The target is a tetratricopeptide repeat protein from Bradyrhizobium.

Target sequence: METRLGLEHYNRGSYGLSQRYLKDAVEKSPKDLTAWIGLAASYDRLRCFDLADQAYAQAIQLGGETVQILNDQGYSYMLRGNLSAARRKFEKAYSLDPGNPVIANNLKLLNGSRRFIERPPNNQP

Starting minibinder sequence: MLTEKQAKLLFKVLLEDAEKAHKDDPENKKEMEESVKKTVEEAKKSPDGEEYLNIRAAQNGYKL

This is the structural model for those sequences.
């Protein structure tokens, strides 16, 4: 129950509540892989990166370096501004699941797709 | 290497994202702001800083 509620809050963008439910879930069920992955993702959104790394390590110990975990770790490094580490994680995930459109899009983003040039926002006539 | 204008924009973009993420966790606002500042300072030193700004600005609805 705590795992499902935590993930529901995560999907709504309520990452503080998500973290609290998922932390309770792993304390009660330390082998709940889904809860560890959700907890790591919640810590990432809260910019608690040391705790996120610890949660990823537990998830990897339980289930290995899955495509989902590698992709989530890549996103974690992007939030931290470490593009080289993010790319390495996304590339490893892509090698395990070639053609995955989510991972391919993440790699395209990191490989420098330019956005539109726009004028700075202003309130000048 | 980011200009000062680019660094201010990156800070604004990252802070807006972090504030949304912390809407139900206001007690950690100072730590959240320090984390954003650290990321901006590292980006200012990084050869990838402009690319990082472009990525995060686009993700948050900004166009550069």
């Amino acid at each position: 129950m705590e795992t499902r509620l935590g993930l529901e809050h995560y999907n709504r963008g309520s990452y503080g509540l998500s973290q609290r439910y998922l932390k309770d879930a792993v304390e009660k069920s330390p082998k709940d892989l889904t809860a560890w992955i959700g907890l790591a993702a919640s810590y990432d959104r809260l910019r608690c990166f040391d705790l996120a790394d610890q949660a990823y390590a537990q998830a990897i110990q339980l289930g290995g370096e899955t495509v989902q975990i590698l992709n989530d770790q890549g996103y974690s490094y992007m939030l931290r501004g470490n593009l080289s580490a993010a790319r390495r994680k996304f590339e490893k995930a892509y090698s395990l699941d070639p053609g995955n459109p989510v991972i391919a899009n993440n790699l395209k983003l990191l490989n420098g797709s330019r956005r539109f040039i726009e004028r700075p926002p202003n309130n000048q006539p | 290497m980011l200009t000062e204008k680019q660094a201010k924009l990156l800070f604004k973009v990252l802070l807006e994202d972090a504030e949304k993420a912390h809407k139900d966790d206001p007690e950690n606002k100072k730590e959240m702001e320090e984390s954003v500042k650290k990321t901006v300072e590292e980006a200012k030193k990084s050869p990838d800083g402009e690319e990082y700004l472009n990525i995060r600005a686009a993700q948050n609805g900004y166009k550069l």

All structures and outcomes here are computed predictions, and none has been checked by experiment.

## Trial 1: Asp48

The binder's Asp48 sits in a loop and only grazes the target's Leu83. What does glutamate in place of Asp48 do?

Prediction: The variant ranks better and becomes the working design. Glu48 rests against target Leu83 and forms a salt bridge with target Arg87. Its longer reach may help in this setting, though binder Asp25 also gains contact with target Leu46, so the benefit need not be local.

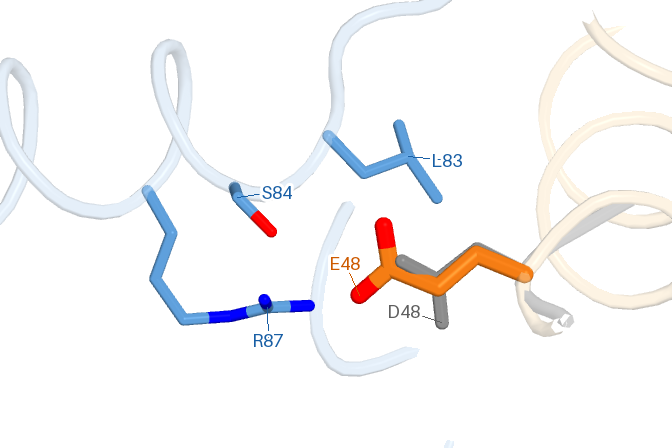
Glutamate (orange) in place of Asp48 (gray), with target Leu83, Ser84 and Arg87 in blue. Each close-up shows one of several predicted models, with close polar atoms joined by dashes; the text follows the consensus of the predictions, so the two can differ.

## Trial 2: Ile55

In the binder's third helix, Ile55 nestles among target Leu83, Leu109 and Leu110. How does lysine in place of Ile55 fare?

Prediction: It is predicted to weaken binding greatly and is dropped. Of the three target leucines, Lys55 touches only Leu109. A charged side chain is probably a poor match for this greasy patch.

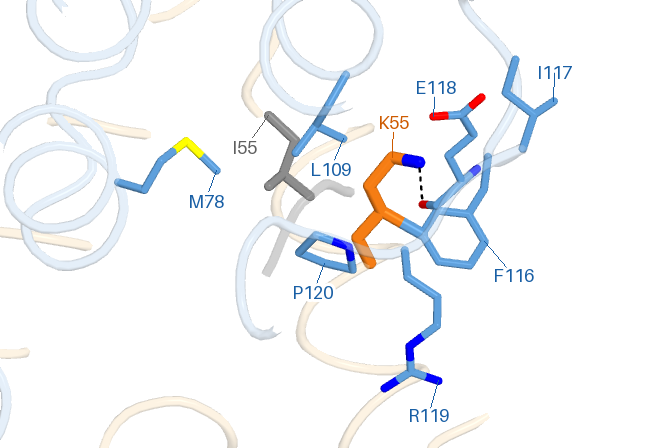
Lysine in place of Ile55, with target residues including Met78 and Leu109.

## Trial 3: His22

His22, in the binder's first helix, lies against target Leu46 and hydrogen-bonds to its backbone. What happens with asparagine in place of His22?

Prediction: This change is predicted to strengthen binding and is kept. Asn22 still touches Leu46, without the hydrogen bond. Binder Asp17 and Ala18 now reach target Arg47, and binder Ala21 meets target Arg45, while binder Asp24 loses target Ser14 and Gly16. The smaller side chain may let the helix settle more comfortably.

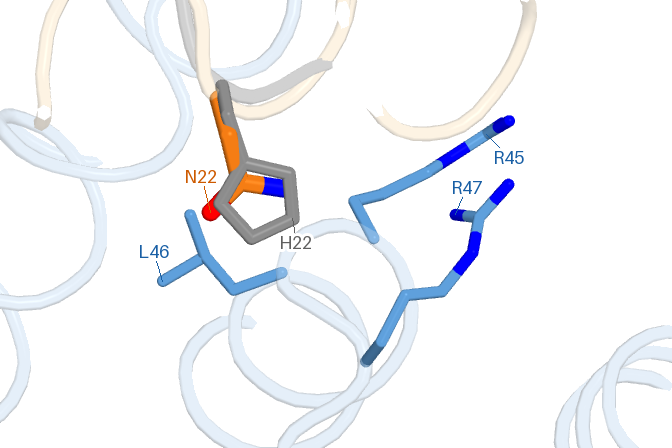
Asparagine in place of His22, beside target Arg45, Leu46 and Arg47.

## Trial 4: Ala58

Ala58, in the binder's third helix, has no lasting contact with the target. What is the effect of lysine in place of Ala58?

Prediction: The design ranks far worse, so alanine stays. Lys58 finds no steady partner either. Binder Ala21 loses target Arg45 and binder Glu51 loses target Arg114, but the contacts do not really explain so large a drop.

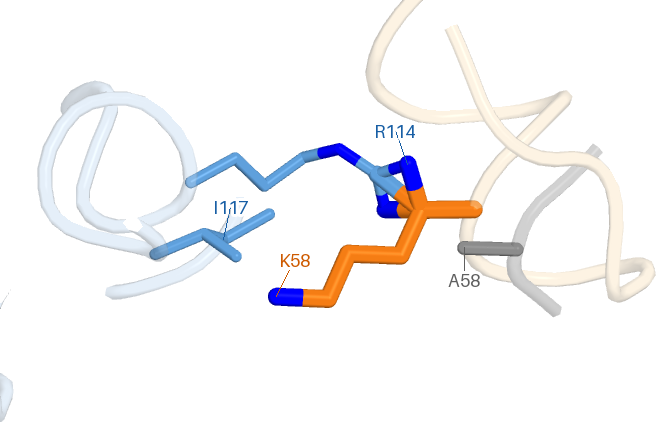
Lysine in place of Ala58, with target Arg114 and Ile117.

## Trial 5: Ile55

In the working design, Ile55 touches target Leu83 and Leu110. What comes of leucine in place of Ile55?

Prediction: The ranking is about level, and isoleucine is retained. Leu55 leans on target Met78 and Leu109 instead, apparently trading one set of hydrophobic contacts for a comparable one.

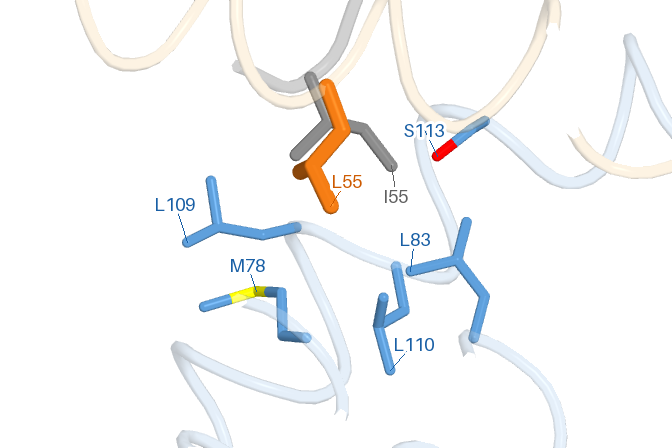
Leucine in place of Ile55, with target Met78, Leu83, Leu109 and Leu110.

## Trial 6: Asn28

Asn28, in the binder's second helix, hydrogen-bonds to the backbone of target Leu46. How does phenylalanine in place of Asn28 compare?

Prediction: It ranks worse and is set aside. The ring lies against target Leu46 and Cys48 but cannot make the hydrogen bond, and target Arg47 moves its contacts from the binder's first helix to the second. The added packing probably fails to repay the lost polar contact.

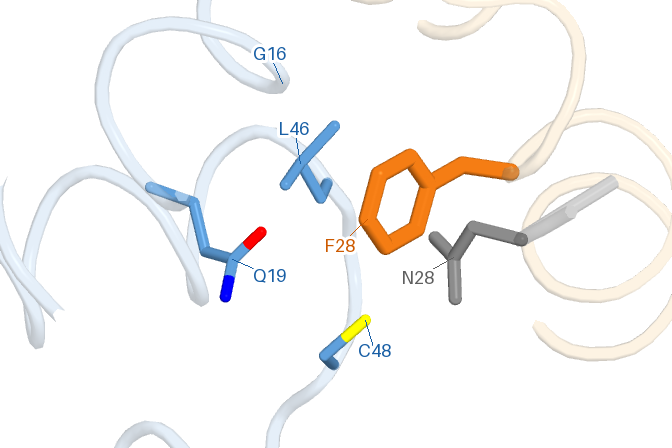
Phenylalanine in place of Asn28, near target Leu46 and Cys48.

## Trial 7: Arg56

Arg56, in the binder's third helix, sits close to another positive charge, target Arg47. What follows from tryptophan in place of Arg56?

Prediction: Binding is predicted to weaken sharply, and arginine stays. Trp56 touches target Leu79 and removes the like-charge pairing, but binder Asp17 and Glu27 lose their respective salt bridges to target Arg47 and Arg20. The bulky ring may disturb the wider fit by more than any relief from repulsion is worth.

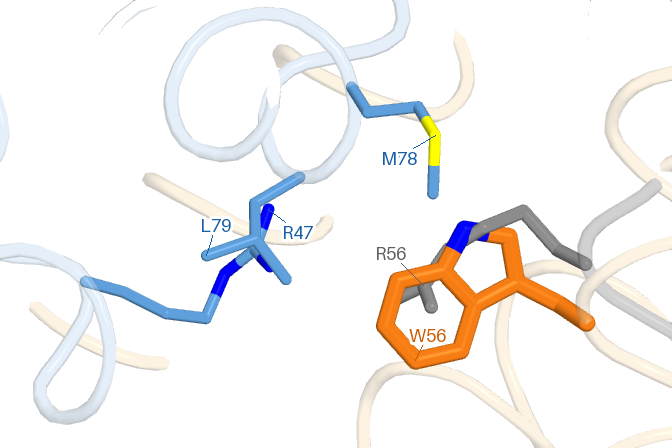
Tryptophan in place of Arg56, with target Arg47, Met78 and Leu79.

## Trial 8: Asn22

Back in the binder's first helix, Asn22 rests on target Leu46. What does tyrosine in place of Asn22 bring?

Prediction: This variant ranks far worse and is discarded. Tyr22 has no stable target contact, and binder Asp17 and Ala18 let go of target Arg47. Since asparagine also outranks histidine, the site seems to suit a compact side chain more than a ring.

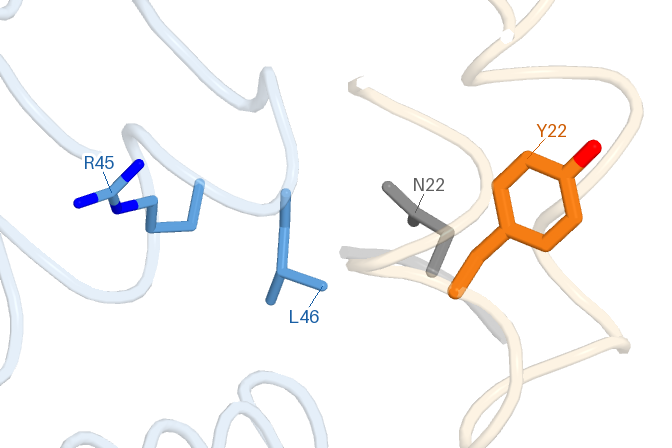
Tyrosine in place of Asn22, with target Arg45 and Leu46.

## Trial 9: Glu27

Glu27, in the binder's second helix, forms a salt bridge with target Arg20. How does the design respond to lysine in place of Glu27?

Prediction: The change is predicted to weaken binding and is not kept. Lys27 holds on to nothing in the target, and the binder shifts position. Reversing the charge likely turns attraction to Arg20 into repulsion.

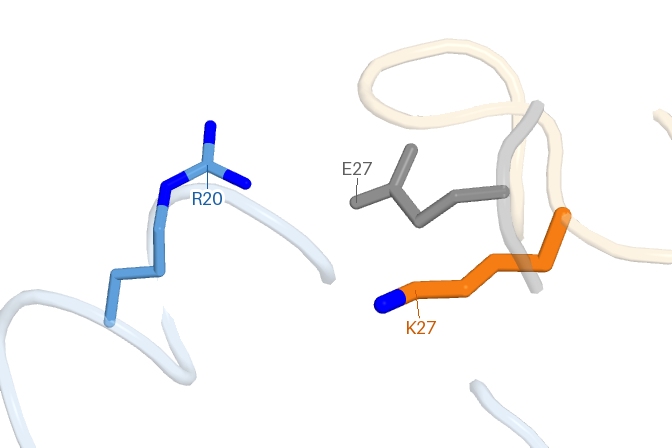
Lysine in place of Glu27, with target Arg20.

## Trial 10: Asp25

The binder's loop residue Asp25 hydrogen-bonds to the backbone of target Gly16 and forms a salt bridge with target Arg20. What happens with leucine in place of Asp25?

Prediction: It ranks better and joins the working design. Leu25 gives up both polar links to sit against target Gly16 and Leu46. Binder Asn22 and Asp24 gain hydrogen bonds to the target backbone, while first-helix contacts with target Arg45 and Arg47 are lost. A nonpolar side chain may seat the loop so that its neighbors can make those bonds.

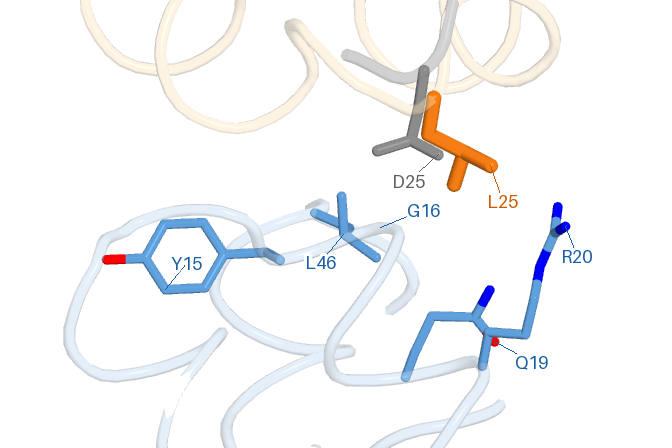
Leucine in place of Asp25, with target Gly16, Arg20 and Leu46.

## Trial 11: Leu25

The binder's loop now presses Leu25 against target Gly16 and Leu46. What about methionine in place of Leu25?

Prediction: The two rank about the same, so leucine remains. Met25 touches the same pair, suggesting that nonpolar character matters more here than exact shape.

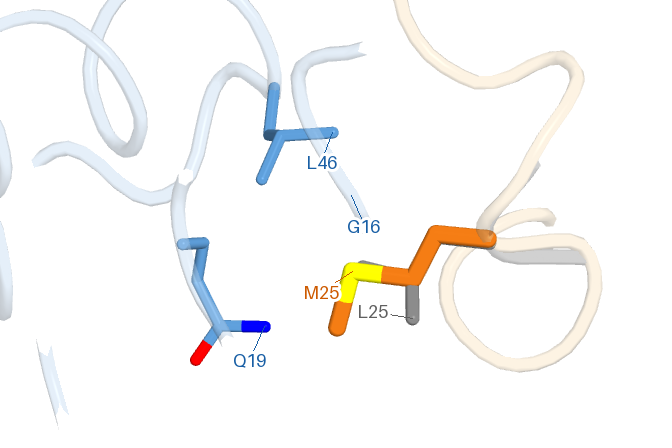
Methionine in place of Leu25, beside target Gly16, Gln19 and Leu46.

## Trial 12: Tyr52

Tyr52, in the binder's third helix, lies across target Met78, Gly81 and Leu83 and hydrogen-bonds to the target backbone at Met78 and Leu79. How does lysine in place of Tyr52 fare?

Prediction: Lysine is predicted to weaken binding substantially and is rejected. It touches Gly81 and Leu83 and bonds to the Gly81 backbone, but the links to Met78 and Leu79 vanish and the binder moves. A flexible, charged chain probably cannot reproduce the ring's broad surface and well-placed hydroxyl.

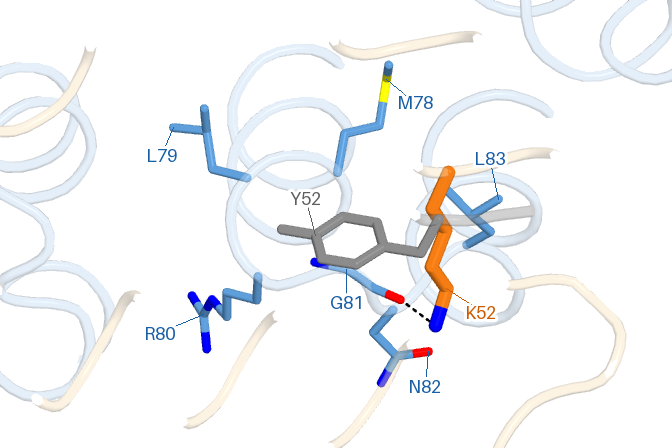
Lysine in place of Tyr52, with target Met78, Leu79, Gly81 and Leu83.

## Trial 13: Asn28

The binder's second helix still uses Asn28 to hydrogen-bond to the backbone of target Leu46. What does tryptophan in place of Asn28 do?

Prediction: The result ranks far worse, and asparagine stays. Like phenylalanine, tryptophan exchanges that bond for packing against target Leu46 and Cys48. Binder Asn22 and Asp24 also lose their respective bonds to target Leu46 and Gly16, so a large ring may unseat this whole region.

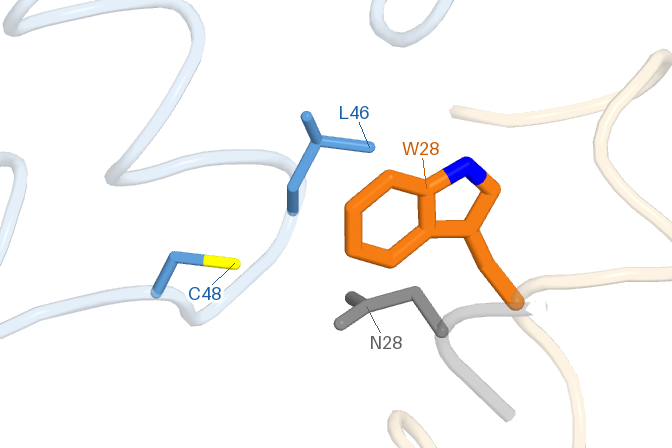
Tryptophan in place of Asn28, next to target Leu46 and Cys48.

## Trial 14: Glu48

In its binder loop, Glu48 now touches target Leu83, hydrogen-bonds to target Ser84 and pairs with target Arg87. What is the effect of aspartate in place of Glu48, restoring the starting residue?

Prediction: Predicted binding is essentially unchanged, and glutamate is retained. Asp48 merely brushes Leu83, with neither polar link. The advantage seen in the first trial may depend on the rest of the binder, which has since changed.

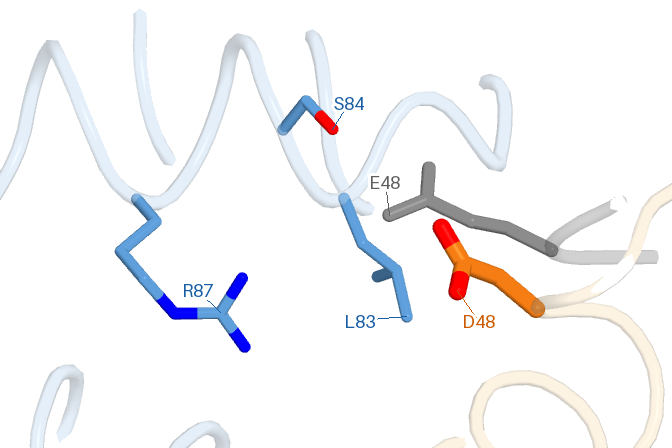
Aspartate in place of Glu48, with target Leu83, Ser84 and Arg87.

## Trial 15: Tyr52

From the binder's third helix, Tyr52 covers target Met78, Gly81 and Leu83 and bonds to the nearby target backbone. What comes of proline in place of Tyr52?

Prediction: Proline ranks worse and is not adopted. It keeps only the Leu83 contact, and the binder repositions, with its Glu48, Glu51 and Ile55 all leaving that leucine. As with lysine, losing the ring and hydroxyl is the likely cost, and proline may also strain the helix.

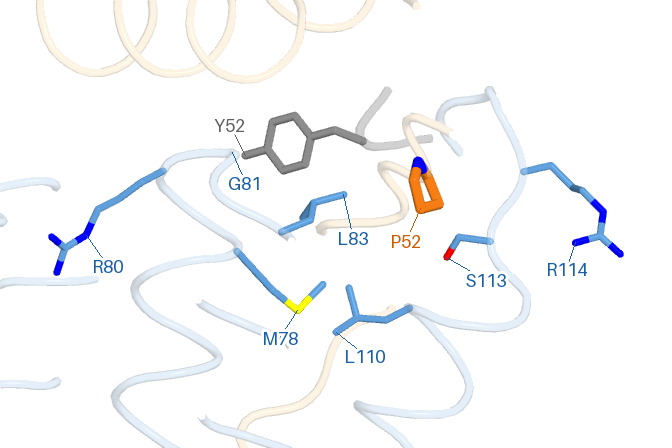
Proline in place of Tyr52, with target residues including Met78, Gly81 and Leu83.

## Trial 16: Ser35

Ser35, in the binder's second helix, touches target Arg47 and hydrogen-bonds to it through both side chain and backbone. How does isoleucine in place of Ser35 compare?

Prediction: Binding is predicted to weaken greatly, so serine stays. Ile35 still touches Arg47 but makes neither bond, and binder Val36 and Thr39 lose their hold on it. Although binder Asp17 gains a salt bridge to this arginine, that apparently cannot replace the network around a small hydroxyl side chain.

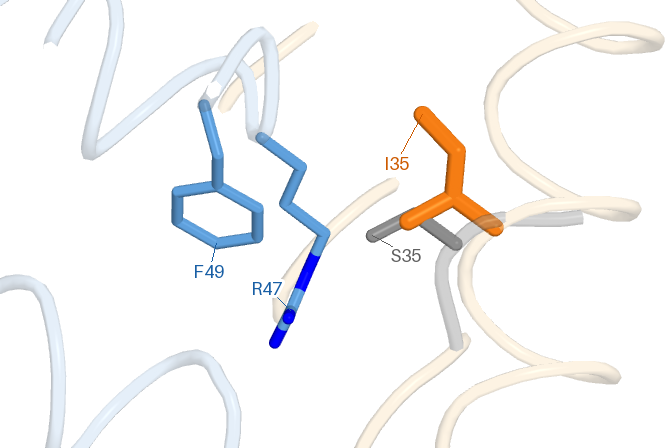
Isoleucine in place of Ser35, with target Arg47 and Phe49.

## Trial 17: Gln59

Gln59, in the binder's third helix, makes only glancing contact with target Met78 and Leu109. What follows from methionine in place of Gln59?

Prediction: The ranking hardly moves, and the working design keeps glutamine. Met59 settles against target Met78, while binder Glu48 loses its hydrogen bond to target Ser84. Extra packing here seems to bring little net benefit.

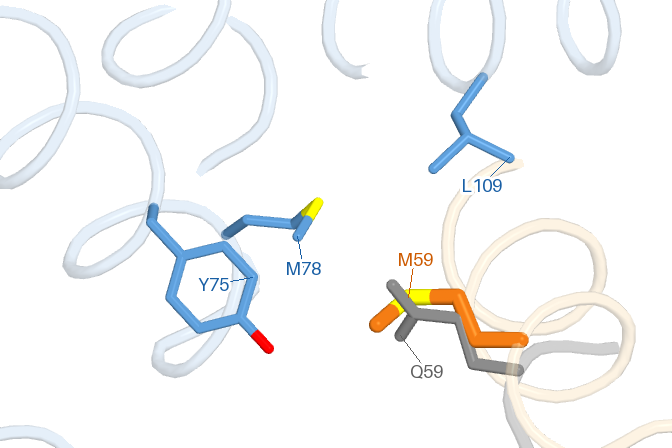
Methionine in place of Gln59, with target Tyr75, Met78 and Leu109.

## Trial 18: Asp24

The binder's loop residue Asp24 sits against target Ser14 and Gly16 and hydrogen-bonds to the target backbone at Gly16 and Leu17. What happens with tyrosine in place of Asp24?

Prediction: It ranks far worse and is dropped. Tyr24 finds no consistent contact, and binder Asn22 and Asn28 lose their bonds to target Leu46. Aspartate probably caps the exposed backbone amides at the start of a target helix, a job that suits its short, negative side chain.

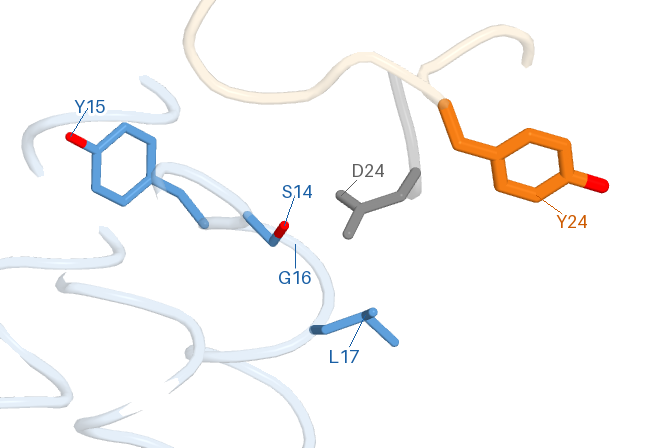
Tyrosine in place of Asp24, with target Ser14, Tyr15, Gly16 and Leu17.

## Trial 19: Glu48

Glu48 reaches from its binder loop to target Leu83, Ser84 and Arg87. How does serine in place of Glu48 fare?

Prediction: It ranks on a par with the working design, which keeps glutamate. Ser48 only skims Leu83 and forms no salt bridge. Together with the aspartate result, this suggests that the contacts of Glu48 are dispensable at this stage.

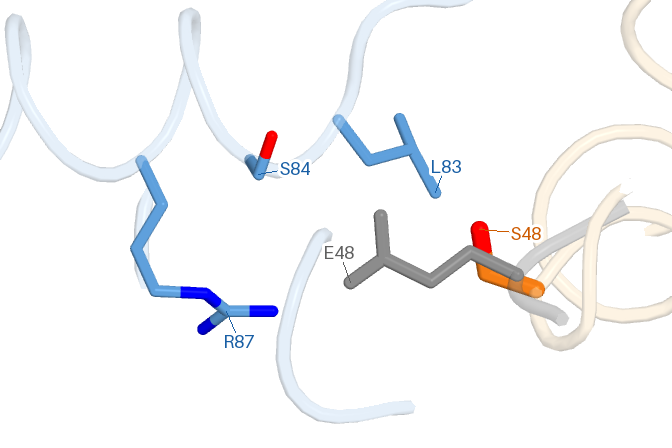
Serine in place of Glu48, with target Leu83, Ser84 and Arg87.

## What this target wants

The best design overall has asparagine in place of His22, leucine in place of Asp25 and glutamate in place of Asp48. It ranks far better than the start, and its interface is predicted with confidence.

Final sequence: MLTEKQAKLLFKVLLEDAEKANKDLPENKKEMEESVKKTVEEAKKSPEGEEYLNIRAAQNGYKL

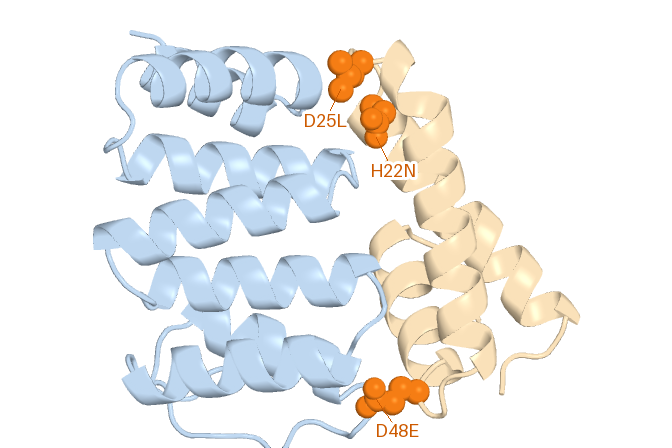
The final complex, with the target in pale blue, the binder in pale orange and the side chains that differ from the start as orange spheres.

Around target Gly16, Leu17 and Leu46, the predictions favor compact polar binder residues that bond to the backbone: Asn22, Asp24 and Asn28. Every aromatic replacement tried at these positions ranks worse. Binder position 25 instead prefers a nonpolar side chain, with leucine and methionine about equal. At target Arg47, the predictions favor the binder's small, hydrogen-bonding Ser35, supported by its Val36 and Thr39.

The target's hydrophobic patch of Met78, Leu83, Leu109 and Leu110 is best served by tyrosine at binder position 52, which combines packing with backbone hydrogen bonds, and by isoleucine or leucine at 55. Binder positions 48 and 59 are more forgiving in the final design.

The predictions argue against lysine at binder positions 27, 52, 55 and 58, proline at 52, isoleucine at 35 and tryptophan at 56. Overall, they favor nonpolar contact with the target's leucines where it leaves the neighboring hydrogen bonds intact.